Designing a minibinder against a DNA polymerase V subunit

The target is the translesion error-prone DNA polymerase V autoproteolytic subunit from Sphingobacteriales.

Target sequence: MKEITLYKRGTAHTLIPLYAEAIHAGFESPAADYEEARIDLNDYVSKYPAATFFARVTGECMTGSGIYPNDLLVVDKSLTPQQGDIVVGIIDNEFILRSYFKQGNKEYLMPDNNYFKPIERSEVSHFEIWGVVPHSVLDQRRRNGARINRFEQALRR

Starting binder: SNFLLYELPRLLEKLKEEAVANGKTVEEGKEILRKAYKEYMEKYGDKMSDELKRKIEAMVDIEMGHVEYMIEERDAQ

Co-folded model of the target and the binder:
Amino acid sequence: MKEITLYKRGTAHTLIPLYAEAIHAGFESPAADYEEARIDLNDYVSKYPAATFFARVTGECMTGSGIYPNDLLVVDKSLTPQQGDIVVGIIDNEFILRSYFKQGNKEYLMPDNNYFKPIERSEVSHFEIWGVVPHSVLDQRRRNGARINRFEQALRR
Amino acid sequence: SNFLLYELPRLLEKLKEEAVANGKTVEEGKEILRKAYKEYMEKYGDKMSDELKRKIEAMVDIEMGHVEYMIEERDAQ
């Protein structure tokens, strides 16, 4: 089952303004003289650009971790997997999205969705962690429908 | 050249390790990997679908970046 689609990181640097104050309810500083900061999101999410690429989520195995179909993953090959890391794995020539979990002498690629089964290293002929996922980007507007439905139910109570 | 006849992921891992071990510069390491990829595709490409070829090409491009990172880390020691 294909769970991701690969994209290579672009090389352009695009600085976009970063608002310097935290956004919070009930307090504003309307006349405050803020220093304008700028950020390139590619630089923010990739410490080692040459070892970083992007992937589009196509599966549902990590929804408990807040990762849904059509989300964008940042994948970093410079990171060594640690306990609990979300990883892109290669299992029998297929890309898979899971959490790395080591218990005793056993290694697992764990789903964060009860409808999916763990994969243990001994159960497959090729088990590879291809990169660690330190960041993901969720398209909030794709969630509007579900969010609106929840609000409508809440207001009926 | 000594291509190992492994499943694709094992082969790419070995080619990447060889490129990093033998590349004196980032550009040399990338060229070692590129050459190995071309030799693999010459030997086995006729047996592959276009979809598989594109998948392999994308993976090699990503591994080129990883070779760069690994050589830079080596040289920074």

All structures and binding effects here are computed estimates that would need confirming by experiment.

1. The first round makes two changes to the binder, P9Q and M59R. P9 rests against target I90 and N93, and M59 against target F95 and W130. With both introduced, predicted binding weakens, and the starting binder remains the working design. No reliable pose emerges. Polar side chains may suit this largely hydrophobic surface poorly, but neither change can be blamed individually.

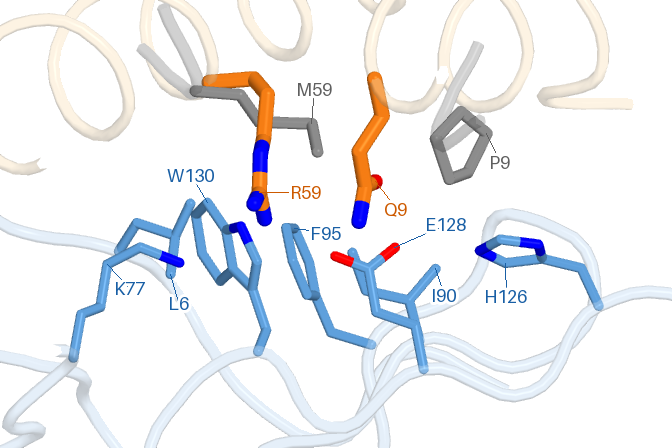
P9Q and M59R on the earlier pose near target I90, F95 and W130, with old side chains gray, new ones orange and target residues blue. The close-ups each come from a single predicted structure, whose polar contacts are dashed; the text counts only contacts that most of the models share.

2. Next come F3K, in the binder's opening loop, and E7G, in its first helix. F3 has no persistent target contact, and E7 only grazes target N93. According to the model, the pair increases binding, so both join the working design. K3 brushes target D92 and N93, while G7 makes no lasting contact. Elsewhere, binder K55 gains a salt bridge to target E94, and binder H66 a backbone hydrogen bond to target A50. The benefit may come from the binder settling differently.

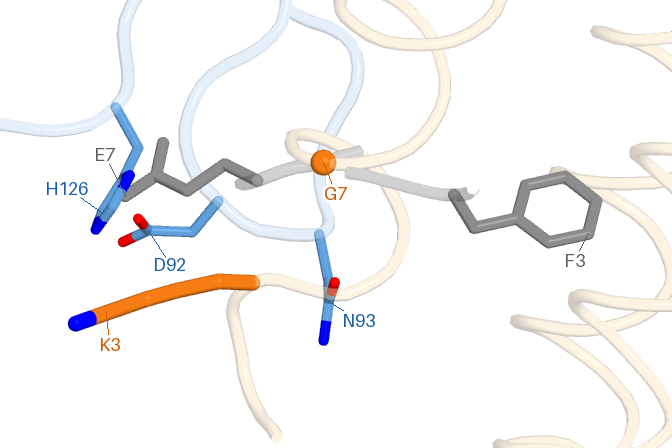
F3K and E7G near target D92, N93 and H126, with the old binder overlaid on the new pose.

3. Y69W enlarges a ring in the binder's third helix that lies against target Y48, A51 and S78. Given this change, the model expects diminished binding, and Y69 stays. Tryptophan keeps the same neighbors, while binder M59 loses target F95. The extra bulk may shift the helix without adding anything useful.

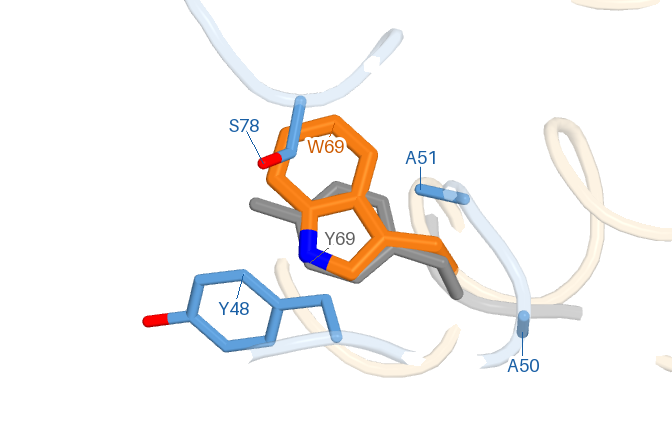
Y69W beside target Y48, A50, A51 and S78.

4. This round pairs L5I with M59L. Binder L5 touches target N93, and M59 lies over target F95 and W130. The computed verdict is strongly destabilizing for binding, and both are dropped. The model cannot place the variant with confidence. Both replacements are hydrophobic, so shape probably matters at one or both sites.

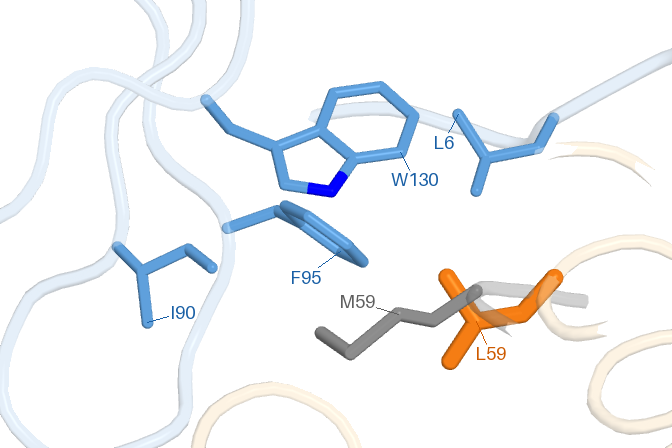
M59L among target L6, I90, F95 and W130.

5. K3Y and A58V follow. K3 skims target D92 and N93, and A58, in the third helix, touches target L6. I'd call the pair a big predicted winner, and both are carried forward. Y3 lies against target D92 and H126, and V58 keeps L6. The ring probably provides a broader contact than lysine, and valine may fill its space better, though their contributions cannot be separated.

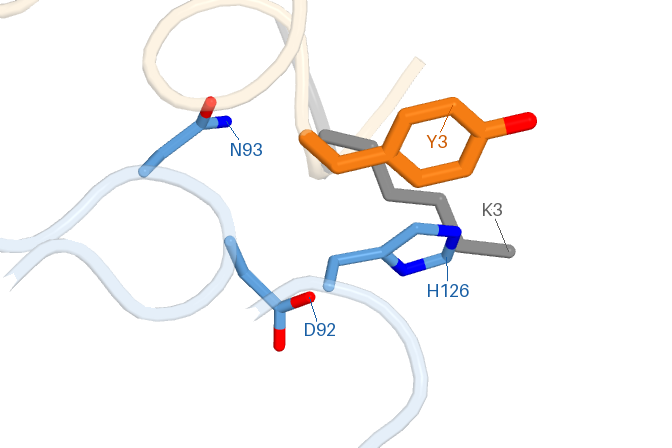
K3Y near target D92, N93 and H126.

6. G65R adds a long, charged side chain where the binder's third helix just brushes target A50 and A51. If it is introduced, predicted binding weakens sharply, so glycine stays. The arginine hydrogen-bonds to the backbone of target R9 and P49 but sits near R9's positive charge. Binder H66 and E68 also lose their hold on target A50. Repulsion and crowding probably outweigh the new bonds.

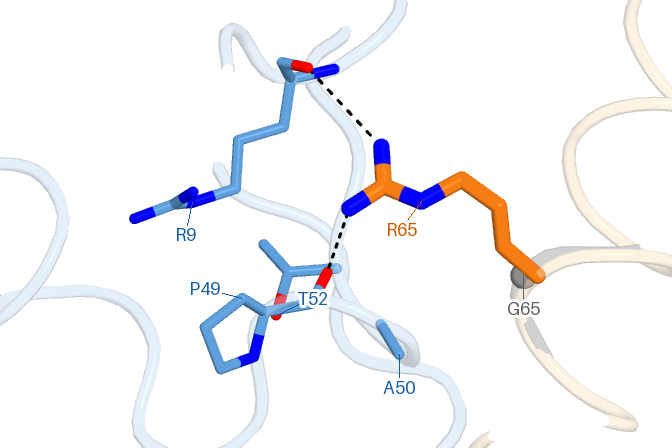
G65R beside target R9, P49, A50 and T52.

7. Now L5V is combined with M59T. In the working design, L5 nestles among target I90, N93, E94 and F95, with its backbone hydrogen-bonded to N93; M59 still covers F95 and W130. The model has the pair greatly decreasing binding, and neither is kept. V5 has no stable contact, T59 retains only W130, and binder N2 and L4 lose their backbone bonds to N93. The shorter side chains seem unable to reach F95.

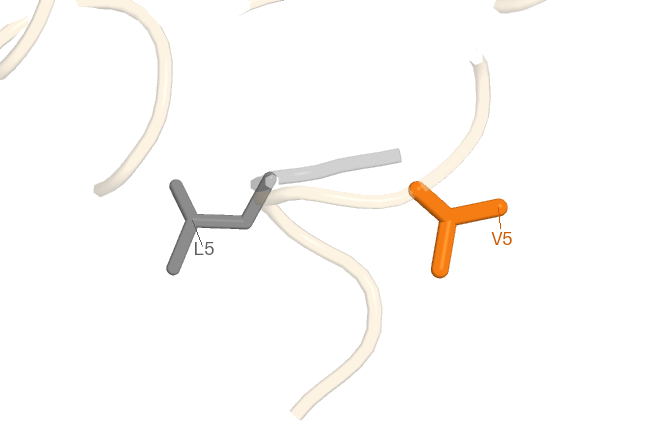
L5V, with the old binder overlaid on the new pose and no target residue close enough to draw.

8. The next changes are P9K and E63I. Binder P9 only grazes target I90 and W130, while E63 forms a salt bridge with target K77 and a hydrogen bond with W130. The model expects essentially unaltered binding, and the working design stands. K9 reaches across I90 and W130 to form a salt bridge with target E128. I63 touches W130 but gives up glutamate's polar bonds, and binder E13 takes those partners instead. Gains and losses may cancel.

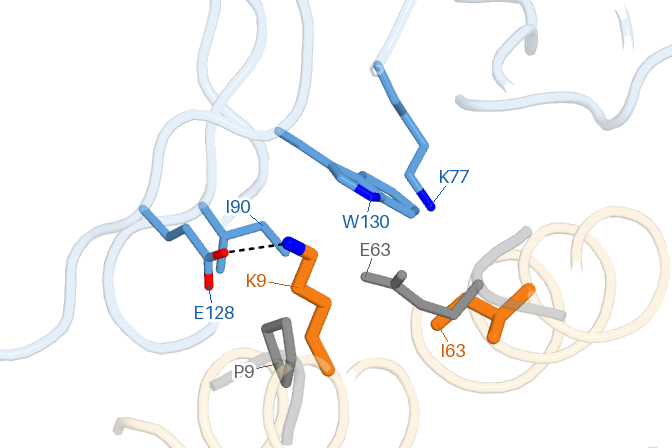
P9K and E63I with target K77, I90, E128 and W130.

9. This round tries L4I and K55I. Binder L4 bonds to target N93 through its backbone. K55 hydrogen-bonds to the N93 backbone, pairs with E94 and leans on F95. The predicted effect is destabilizing, so both are discarded. I4 keeps its backbone bond, but I55 retains only F95. Losing lysine's charged tip is the likeliest cost, although L4I may contribute.

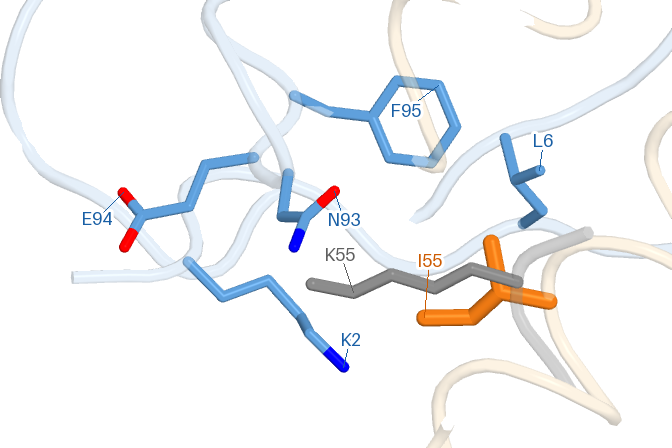
K55I near target N93, E94 and F95.

10. Y3L and L5Y exchange the binder residues that meet target D92 and H126 (Y3) and the patch around I90 and F95 (L5). I'd call this a heavy loser for predicted binding, and it is set aside. Neither new side chain holds a contact, and the backbone bonds from binder L4 to target N93 and binder Y6 to target D92 disappear. The start of the binder appears to come unseated.

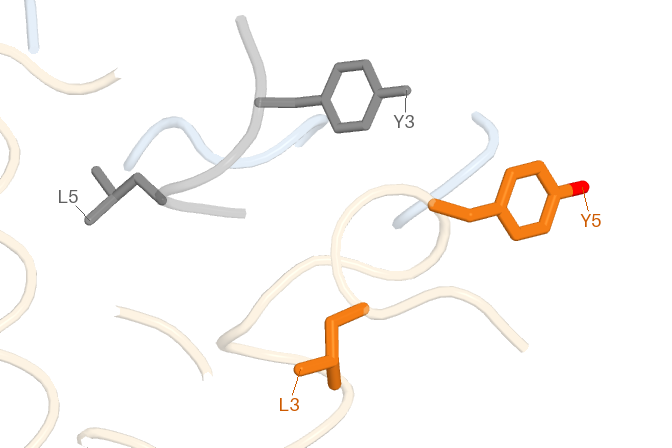
Y3L and L5Y, with the old binder overlaid on the new pose and no target residue close enough to draw.

11. L5N alone puts a polar group of similar size where leucine meets target I90, N93, E94 and F95. With it, predicted binding falls steeply, so leucine stays. N5 touches only N93, binder N2 and L4 lose their backbone bonds to that residue, and Y3 leaves target H126. This suggests that leucine's hydrophobic fit anchors the whole neighboring segment.

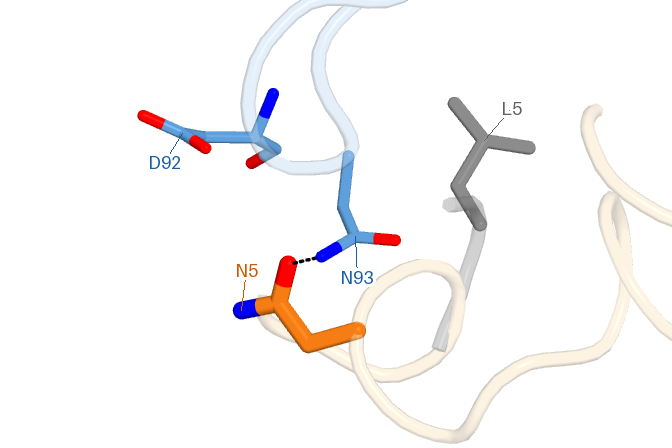
L5N near target D92 and N93, with the old binder overlaid on the new pose.

12. L5A trims the same leucine, while I62L moves the branch point of a binder side chain lying against target F53 and W130. According to the model, binding drops greatly, and neither change survives. There is no trustworthy pose to inspect. Removing the leucine anchor could be enough, so this says little about I62L.

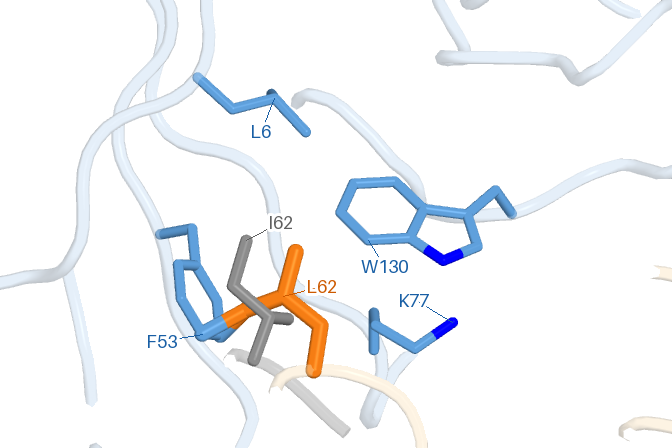
I62L among target L6, F53, K77 and W130.

13. L5Y returns at the I90 and F95 patch, this time with E68Y, where the binder's glutamate rests against target A50. The model expects much diminished binding, and the working design is unchanged. The pose is again uncertain. Both variants carrying Y5 fare badly, which points toward the tyrosine at 5 without isolating it.

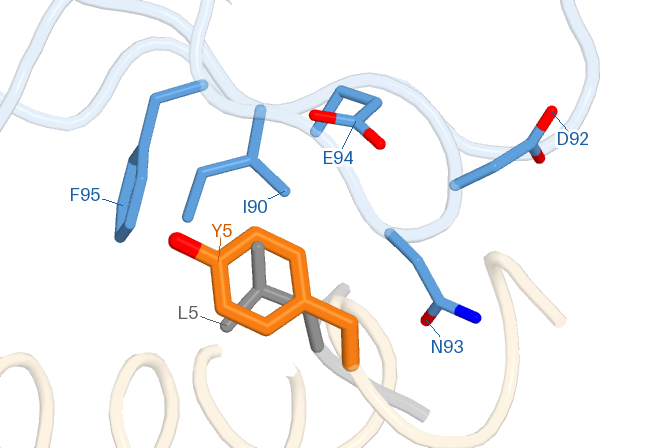
L5Y on the earlier pose, near target I90, D92, N93, E94 and F95.

14. L5F tries a ring with no hydroxyl in that patch, alongside R10Y, where the binder's arginine just reaches target E128. The computed verdict is strongly destabilizing, and both are left behind. F5 touches target N93 and F95 but misses I90 and E94, and Y10 meets target H126. Binder N2 and L4 again lose their bonds to N93. The site probably needs leucine's shape as well as its hydrophobicity.

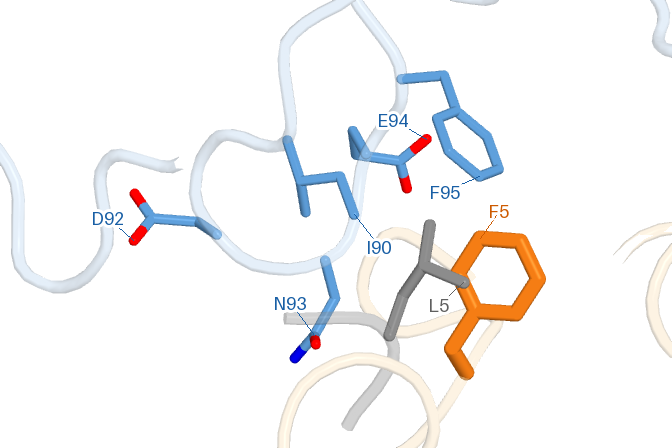
L5F near target I90, D92, N93, E94 and F95.

15. P9H alone replaces the first-helix proline that lightly touches target I90 and W130. I'd call it a winner for predicted binding, and it enters the working design. H9 sits against I90, E128 and W130 and hydrogen-bonds to E128, which binder R10 now also contacts more fully. Histidine likely suits this mixed site by offering a flat face to the hydrophobic residues and a polar edge to the acid.

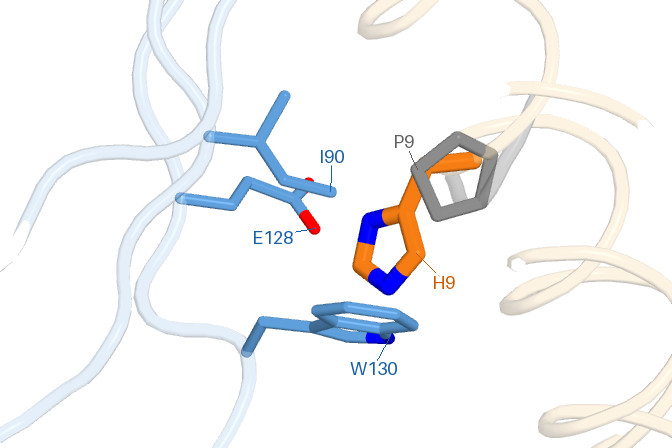
P9H with target I90, E128 and W130.

16. L52M and E63L both fall in the binder's third helix. L52 touches target N93, and E63 makes its polar bonds to target K77 and W130. If both are introduced, predicted binding weakens greatly, so neither is kept. M52 retains N93, but L63 only skims K77 and W130. Binder E13 again picks up K77, apparently without making up the loss. The missing glutamate bonds are a plausible cause, perhaps offset by K9 in round 8, though L52M cannot be excluded.

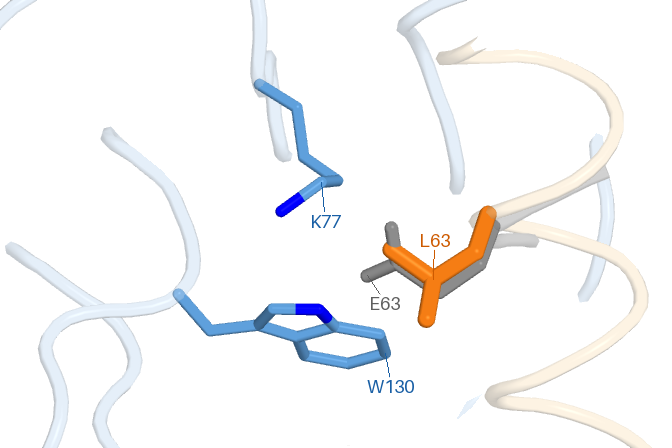
E63L beside target K77 and W130.

The best design overall is the one from round 15, carrying F3Y, E7G, P9H and A58V. It has a confidently modelled interface and is predicted to bind far better than the starting binder.

Final binder: SNYLLYGLHRLLEKLKEEAVANGKTVEEGKEILRKAYKEYMEKYGDKMSDELKRKIEVMVDIEMGHVEYMIEERDAQ

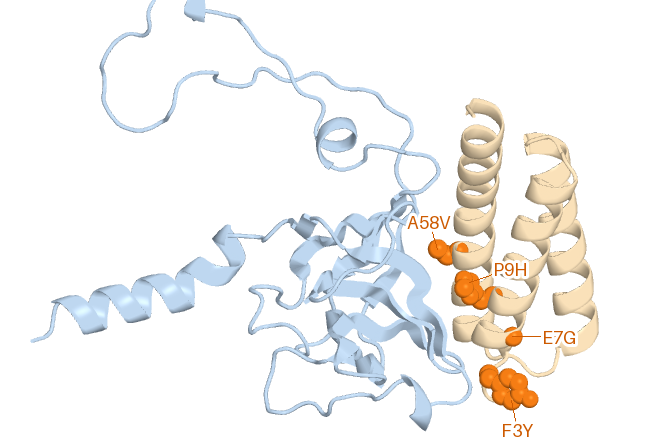
The final complex, with the target pale blue, the binder pale orange and side chains that differ from the start as orange spheres.

The predictions favor a binder whose opening residues hold the target's D92 and N93 loop through backbone hydrogen bonds. Leucine at binder position 5, against target I90 and F95, appears central: every variant replacing it fares far worse, though only L5N is tested alone. Nearby, the favored design has tyrosines at 3 and 6 against target D92 and H126, and histidine at 9 between target I90, E128 and W130.

Along the third helix, it keeps hydrophobic V58, M59 and I62 over target L6, F53 and W130, flanked by charges: K55 for target E94, D61 for target K8 and E63 for target K77. Binder H66 and Y69 hold the region around target A50. The predictions argue against arginine in place of glycine at 65 and tryptophan at 69. More tentatively, since these changes come only in pairs, they discourage replacing M59 or trading the charges at 55 and 63 for hydrophobic side chains.